The binder covers a patch on a putative bacterial oxidoreductase where a β-strand runs between two helices. Both helices carry glutamates, nonpolar side chains lie between them, and a loop leading into the strand offers backbone groups for hydrogen bonding.

Target sequence: MKITGNTILITGGTSGIGRALAEAFHDRGNRVIITGRREDLLEQITAGRPGMAGLPLDLADPDSVRRVQAEVQTCFPELNVLIANAGISRAEDMTAETWDASDAQAIIEINIFGVLRVTAAFLPLLKRQQDATIMATSSALAFVPRADFPAYCASKAFLHSWLQSLRHQLSGFPIEVLELSPPYVQTELTGVGQASDPRAMPVDVYLSEVMDLLERKHHARGEVLLERDFARRWAERDGQYDVIFDAMNPAKKRRSP

Starting nanobody (VHH): QVQLQESGGGLVQPGGSLRLSCAASGFTINSVAMSWVRQAPGEGREWVSSIYANFDLTWYADSVKGRFTIARDNVKNTLYLLMDSLKSDDTAVYYCAKSSFVRSVTDPSYWGQGTQVTVSS

A model of the two together, with the target as the first chain:
């Protein structure tokens, strides 16, 4: 895709990868609209940044999505890039007596329906542009899951499959559909411990590599994927799925009868 | 805490000019939508103009287009409405508003106290 001269909407743009993408595109001469639930944080991030604005958005609320769409259509009719990046993650112990579907429901509402709602809301505007991009943030966990995050990983597998269908159906339009599949990156997605975990990729290093990939003329299957994640992406094809799954999910101690 | 203070209203003859000011504190006017809204006696609020300063984007109601100019001073954190070719129909209390959405007349996050503009011969 072009990495300059766009007008870009980013969901989940107040933290983690979404914020870093917003700043990276803005630094390259793009007009950027970040969204999130916290108005004070949106204002803080956009202060002193000409060409960046914040719009409050609750992806679980269809009325909120409709209101943001109407605002963007009126104020930024040249919008040509949508980055559906917002997501939540929660660890779940499905063996716990207190386990129920409530965490999974919350994750599905944001990570699945949130992406569907924002894509549906903005697709008519994107179809009007000479060249447009729809990008959604999946995860390398879409390919081989972490068992401690079952609904999160399943939601990213949903996006992986759904983006293939969207890309196929939009093939007759000047709209590029990209899947961004981050590895383990130093963010607060699962908590403050992840942001400082030395095993996680630094956010600035990840963004540098992603921006280089995005500038390329061609993306195989529409996938923006770092080489460090090819083993997970192709684990089934290469006969390595069980080996990689076991490495990612160490055996737990057996419970005493 | 967000505060908005309008000033610069007054009595003016038809065809005259005024500049309204809105001093903002507790936030930076560049990063949000800022609007002017007016209310004539016995009428509802009417959206007049909006600016998104970080984009250099401005919008005007059809009733004021070509006559009014919205502007800002980032150093003073102040919003302006430059009003030219004033008509009797422009008589109203003018409010400065901070909102997440442009053209909102019914639910801005914050309002100023208003400043009276009277256009009369």
């Amino acid at each position: 895709m072009k990495i300059t001269g766009n007008t870009i909407l980013i969901t989940g743009g107040t933290s983690g990868i979404g914020r870093a993408l917003a700043e990276a595109f803005h630094d390259r001469g793009n007009r950027v609209i970040i969204t999130g639930r916290r108005e004070d944080l949106l204002e803080q991030i956009t202060a002193g940044r000409p060409g960046m604005a914040g719009l409050p958005l609750d992806l679980a609320d269809p009325d909120s999505v409709r209101r943001v769409q109407a605002e963007v259509q009126t104020c930024f009719p040249e919008l040509n890039v949508l980055i559906a990046n917002a997501g939540i993650s929660r660890a779940e112990d499905m063996t716990a007596e207190t386990w129920d579907a409530s965490d999974a429901q919350a994750i599905i509402e944001i990570n699945i329906f949130g992406v569907l709602r924002v894509t549906a809301a903005f697709l008519p505007l994107l179809k009007r542009q000479q060249d447009a991009t729809i990008m959604a943030t999946s995860s390398a966990l879409a390919f081989v899951p972490r068992a401690d995050f079952p609904a999160y990983c399943a939601s990213k597998a949903f996006l992986h499959s759904w983006l293939q269908s969207l890309r196929h159906q939009l093939s007759g339009f000047p709209i590029e559909v990209l899947e961004l599949s981050p590895p383990y990156v130093q963010t607060e997605l699962t908590g403050v411990g992840q942001a400082s975990d030395p095993r996680a990729m630094p956010v600035d290093v990840y963004l540098s590599e992603v921006m280089d990939l995005l500038e390329r003329k061609h993306h195989a299957r529409g996938e923006v994927l770092l080489e460090r994640d090819f083993a997970r992406r192709w684990a089934e094809r290469d006969g390595q799925y069980d080996v990689i799954f076991d490495a990612m999910n160490p055996a737990k101690k057996r419970r005493s009868p | 805490q967000v505060q908005l203070q309008e000033s610069g209203g007054g009595l003016v003859q038809p065809g005259g000019s005024l500049r309204l000011s809105c001093a903002a504190s507790g936030f930076t006017i560049n990063s949000v939508a800022m609007s002017w809204v007016r209310q004539a006696p016995g009428e509802g609020r009417e959206w007049v103009s909006s600016i998104y300063a970080n984009f250099d984007l401005t919008w005007y109601a059809d009733s004021v287009k070509g006559r009014f100019t919205i502007a800002r001073d980032n150093v003073k954190n102040t919003l302006y409405l430059l009003m030219d070719s004033l008509k009797s129909d422009d008589t109203a209390v003018y409010y400065c508003a901070k909102s997440s959405f442009v053209r909102s007349v019914t639910d801005p996050s914050y309002w100023g106290q208003g400043t009276q503009v009277t256009v009369s011969s």

All structures and binding effects described here are computed, not measured. Numbering runs sequentially along each chain rather than by an antibody scheme, and every swap is in the binder.

## Variant 1: L57Y

Leu57, in CDR2, rests against the target's Phe76. The likely effect of L57Y is that binding gets stronger. Tyrosine keeps that contact and hydrogen-bonds to target Arg31 and Glu78, so its longer reach may suit this spot. This becomes the running best.

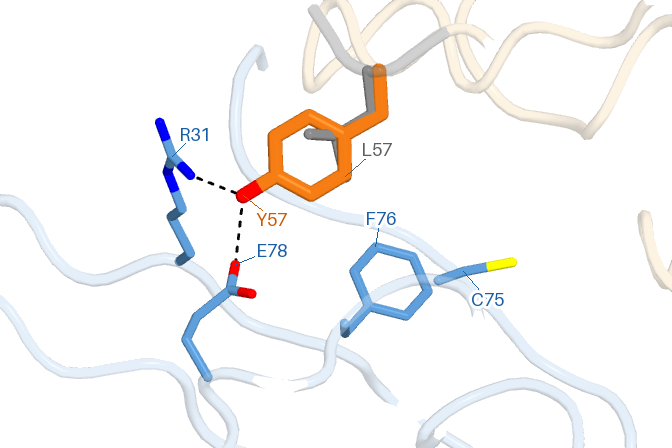
L57Y beside target Arg31, Phe76 and Glu78, with the old side chain gray, the new one orange and target residues blue. Only one of the repeated predictions is pictured each time, with dashes for its possible hydrogen bonds; only those that persist from model to model count as bonds in the text.

## Variant 2: A33V/S100W

Ala33 in CDR1 has no steady contact, while Ser100 in CDR3 hydrogen-bonds to target Glu39 and touches Pro56. Under A33V/S100W, predicted affinity moves upward. Trp100 keeps both contacts and spreads over target Leu42, Glu43 and Gly54, whereas Val33 stays unengaged. Extra buried surface probably helps, though neither swap is tested alone. Both carry forward.

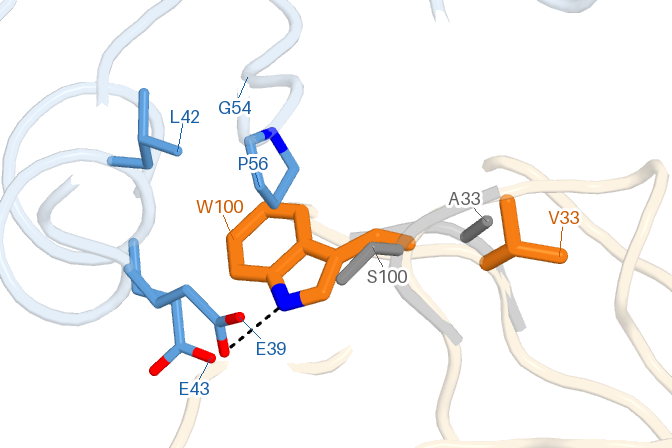
A33V/S100W with target Glu39, Leu42, Glu43 and Pro56.

## Variant 3: Y57K/R103Y

Tyr57 now touches target Cys75 and Phe76 and hydrogen-bonds to Arg31; Arg103 in CDR3 meets target Ala70, Glu71 and Thr74. With Y57K/R103Y, the binder is predicted to grip worse. Lys57 forms a salt bridge with target Glu78 but approaches the positive Arg31, and Tyr103 only leans on target Thr74. Either change could be responsible, and neither is kept.

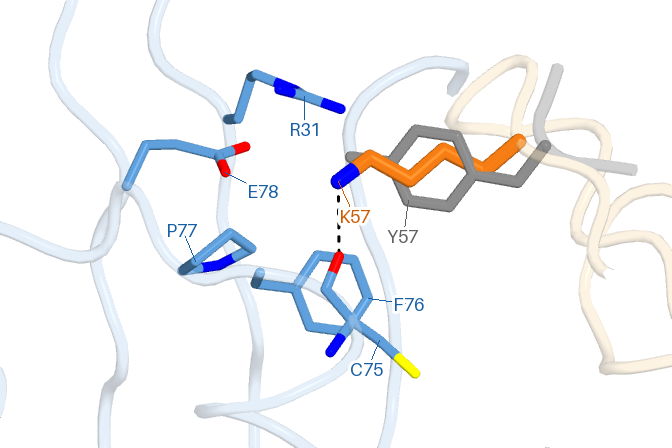
Y57K with target Arg31, Cys75 and Glu78.

## Variant 4: F55V

Phe55 in CDR2 lies across target Arg31, Gly51, Met52, Ala53 and Phe76. The expected effect of F55V is weaker binding. Valine reaches only Arg31 and Phe76, and seems too small to cover this patch.

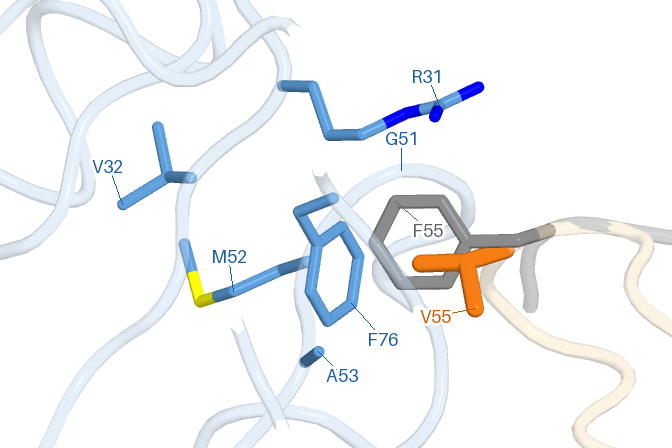
F55V with target Arg31, Met52, Ala53 and Phe76.

## Variant 5: Y52P

Tyr52 in CDR2 sits against target Ala53 and Phe76. Under Y52P, computed affinity moves sharply downward. Proline gives up those contacts with no steady replacement, and its constrained backbone may also distort the loop.

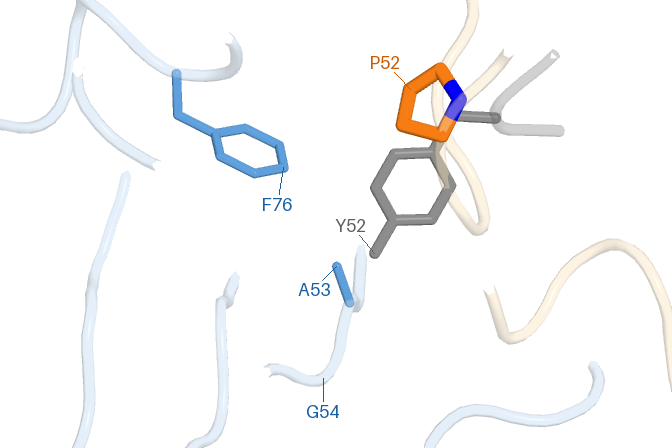
Y52P with target Ala53, Gly54 and Phe76.

## Variant 6: K98R

Lys98 in CDR3 forms a salt bridge with target Glu43. With K98R, the modelled grip is about the same. Arginine loses the bridge, but the binder's Thr28 and Ser31 pick up Glu43, which may compensate. Lys98 stays.

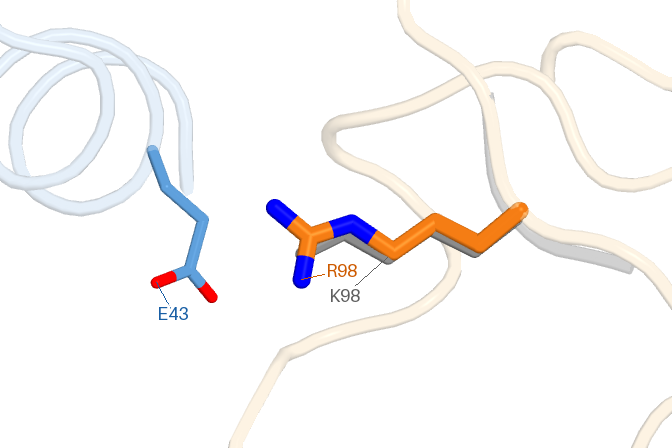
K98R with target Glu43.

## Variant 7: W59Y/W100R

Trp59 in CDR2 touches target Cys75, and Trp100 covers the patch around target Leu42 and Pro56. The predicted effect of W59Y/W100R is that binding gets weaker. Tyr59 adds a hydrogen bond to the Cys75 backbone, while Arg100 pairs with target Glu39 but leaves the rest of the patch. Lost tryptophan packing is a plausible cause, although the swaps are not separated.

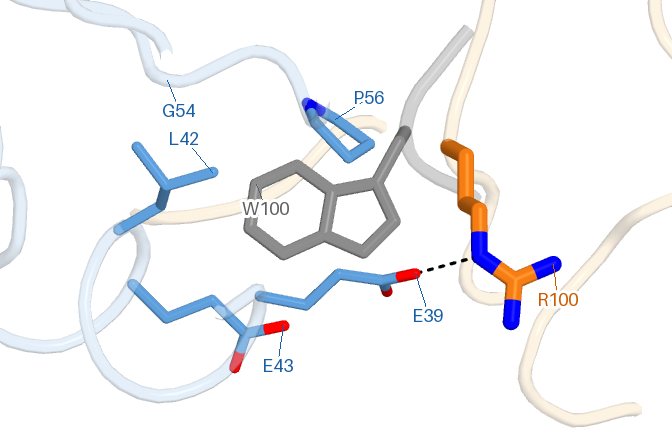
W100R with target Glu39, Leu42 and Pro56.

## Variant 8: N54I

Asn54 in CDR2 hydrogen-bonds to the target backbone at Thr46, Arg49 and Met52, and its own backbone pairs with target Gly51. Under N54I, predicted affinity falls steeply. The binder can no longer be placed reliably, perhaps because isoleucine's side chain cannot make those hydrogen bonds.

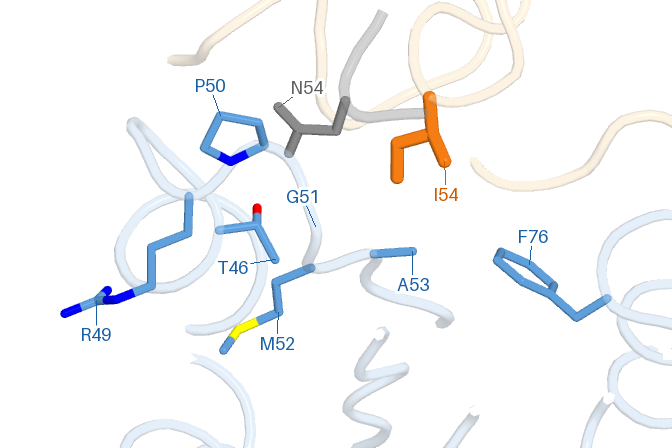
N54I with target Thr46, Arg49, Gly51 and Met52.

## Variant 9: S31L

Ser31 in CDR1 hydrogen-bonds to the target's Thr46 and Ala47 backbone. With S31L, the binder is expected to grip far worse. Its position is too uncertain to read new contacts. Leucine lacks the hydroxyl and may crowd the end of this target helix.

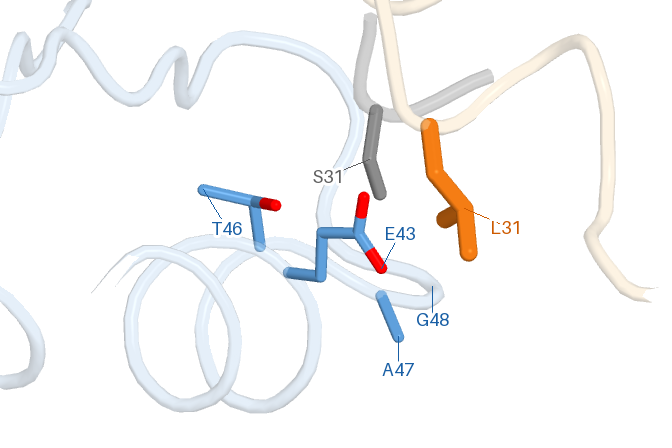
S31L with target Glu43, Thr46 and Ala47.

## Variant 10: Y57F

Tyr57 hydrogen-bonds to the target's Arg31 and Cys75 backbone. Y57F is predicted to make binding neither stronger nor weaker. Phenylalanine loses both bonds but still lies against target Cys75 and Phe76, suggesting that the hydroxyl adds little here. Tyr57 stays.

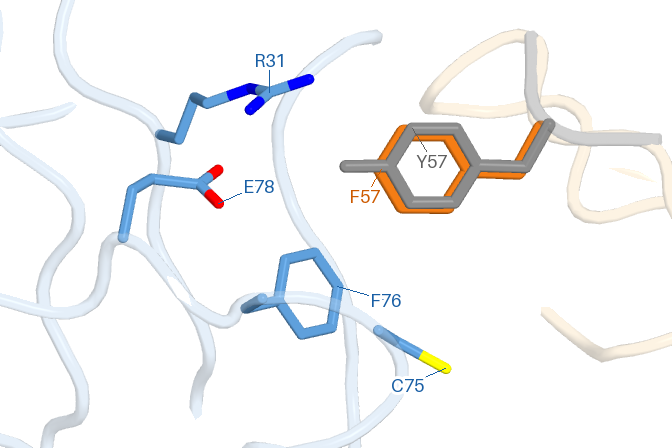
Y57F with target Arg31, Cys75 and Phe76.

## Variant 11: F55I

Phe55 spans the target's Gly51 to Ala53 stretch, along with Arg31 and Phe76. Under F55I, modelled affinity moves downward. Isoleucine retains only Phe76. As with valine, a branched aliphatic group seems a poor substitute for a broad ring.

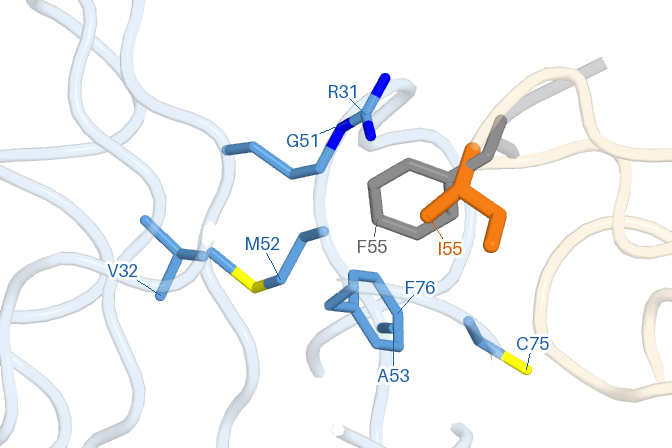
F55I with target Arg31, Gly51, Ala53 and Phe76.

## Variant 12: Y57K

Tyr57 contacts target Arg31, Cys75 and Phe76. With Y57K alone, the predicted grip is about the same. Lysine keeps the Cys75 backbone bond while sitting near the like charge of Arg31. This suggests that variant 3 suffers from R103Y, or from the combination. The running best is unchanged.

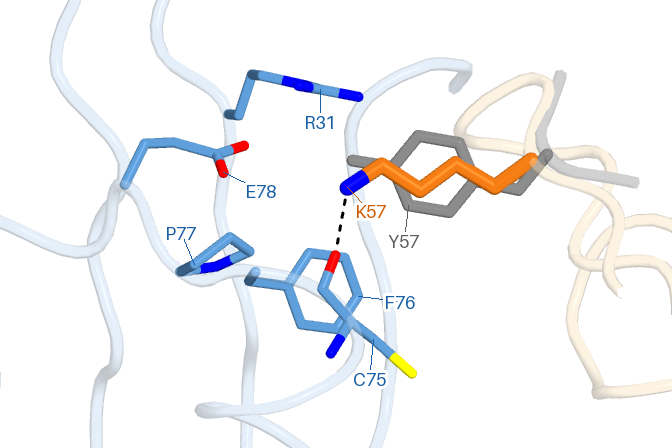
Y57K with target Arg31, Cys75 and Phe76.

## Variant 13: Y52R

Tyr52 rests on target Ala53 and Phe76. The likely effect of Y52R is that binding gets much stronger. Arginine trades that packing for a salt bridge with target Glu71, and pairing with this acidic helix residue is probably worth more. Arg52 joins the running best.

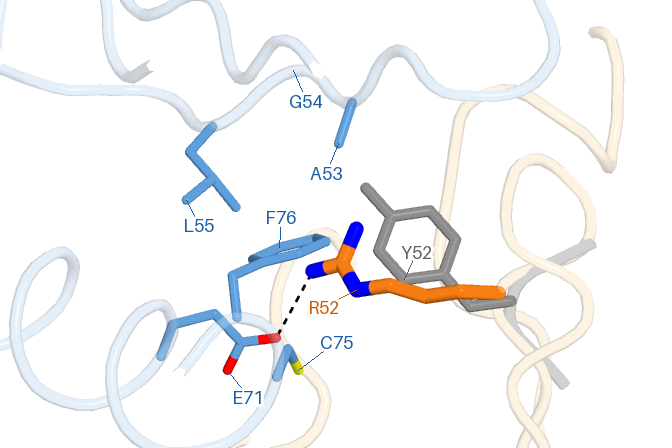
Y52R with target Ala53, Glu71 and Phe76.

## Variant 14: Y57K

With Arg52 in the binder, Tyr57 hydrogen-bonds to target Arg31 and touches Phe76. Under Y57K, computed affinity now drops sharply. Lysine bonds to target Cys75 and Glu78 but remains near Arg31, and the binder's Arg103 loses contacts with target Ala70 and Glu71. Since this swap is neutral alongside Tyr52, a second added positive charge in CDR2 may be the problem.

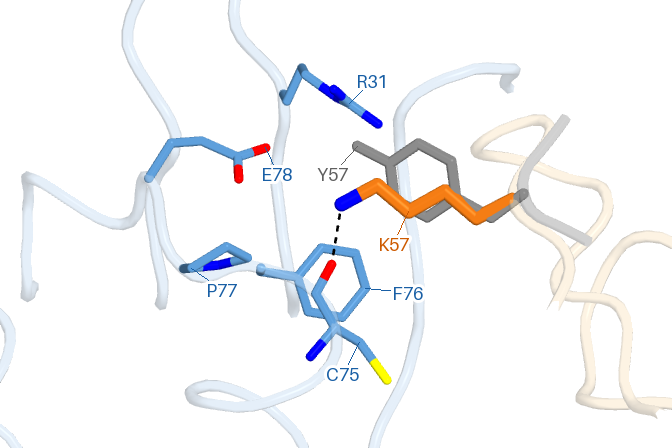
Y57K with target Arg31, Phe76 and Glu78.

## Variant 15: N54M

Asn54 holds the target backbone from Thr46 to Met52. With N54M, the binder is predicted to grip far worse. Methionine lies along target Ala47 to Pro50 and keeps the backbone pairing with Gly51, but this packing apparently cannot replace the side-chain hydrogen bonds.

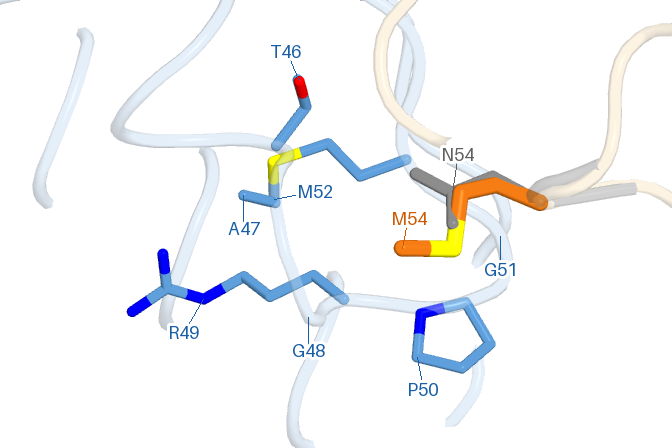
N54M with target Thr46 through Met52.

## Variant 16: R103S/V105T

In CDR3, Arg103 contacts target Ala70, Glu71 and Thr74, while Val105 has no steady partner. R103S/V105T is expected to leave binding neither stronger nor weaker. Ser103 keeps only the bond from its backbone to Glu71, and Thr105 stays unengaged. That bond, absent with Tyr103, may matter more than the side chain. Neither swap is kept.

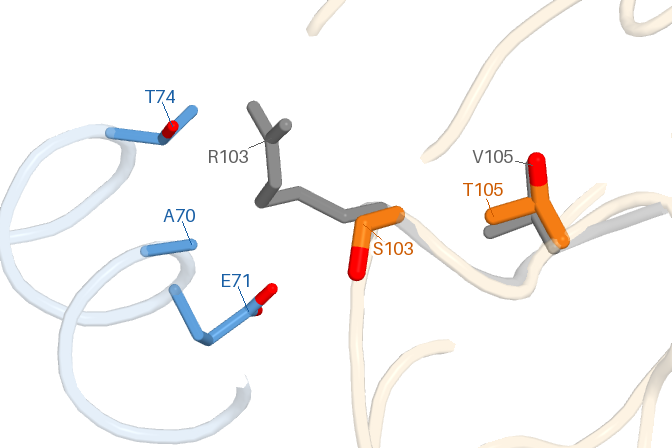
R103S/V105T with target Ala70, Glu71 and Thr74.

## Variant 17: N54D

Asn54 hydrogen-bonds to the backbone of target Thr46, Arg49 and Met52. Under N54D, predicted affinity moves far downward. Aspartate only grazes the target's Arg49 to Met52 stretch. It matches asparagine in size but cannot donate side-chain hydrogen bonds, and its charge probably sits badly among backbone carbonyls.

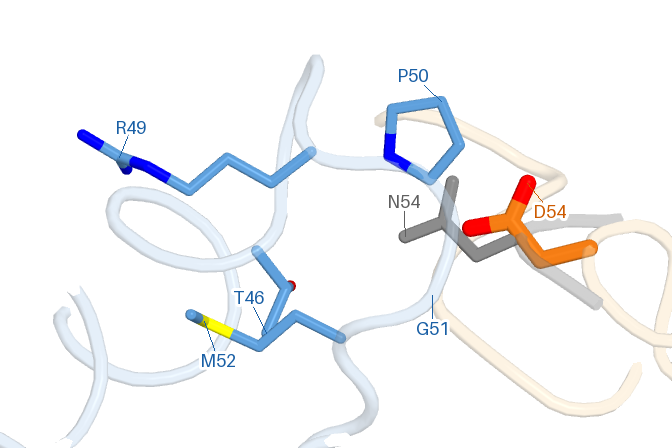
N54D with target Thr46, Arg49 and Met52.

## Final design and target preferences

The overall best is variant 13, which carries A33V/Y52R/L57Y/S100W. It is predicted to bind far better than the starting nanobody, with a confidently modelled interface.

Final sequence: QVQLQESGGGLVQPGGSLRLSCAASGFTINSVVMSWVRQAPGEGREWVSSIRANFDYTWYADSVKGRFTIARDNVKNTLYLLMDSLKSDDTAVYYCAKSWFVRSVTDPSYWGQGTQVTVSS

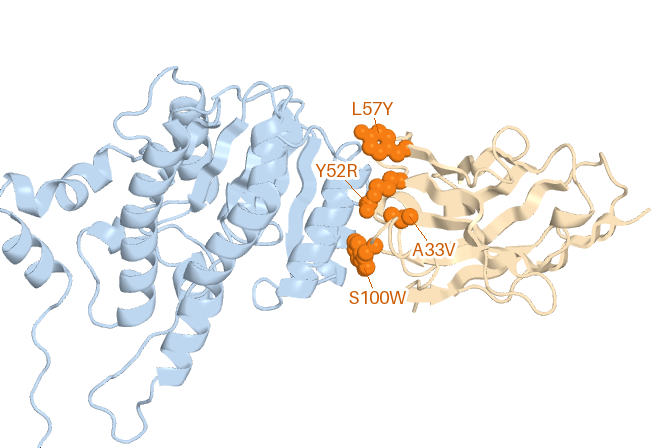
The final complex, with the target pale blue, the binder pale orange and side chains that differ from the start as orange spheres.

The predictions favor small polar side chains where the target's helix turns into a loop: binder Ser31 beside target Thr46 and Ala47, and binder Asn54 donating hydrogen bonds to the backbone. They favor broad aromatics on the neighboring surface, with Phe55 over target Gly51 to Ala53 and, on the evidence of paired swaps, Trp100 by target Leu42 and Pro56. Positive charge is favored at binder position 52, where arginine meets target Glu71.

Binder position 57 does well with an aromatic ring against target Phe76, while positions 98 and 103 tolerate some change. The binder's Phe101 and Val102 also sit in the interface but are untested.

The predictions argue against leucine at binder position 31, proline at 52, hydrophobic or acidic replacements at 54, smaller aliphatic groups at 55, and lysine at 57 once Arg52 is present.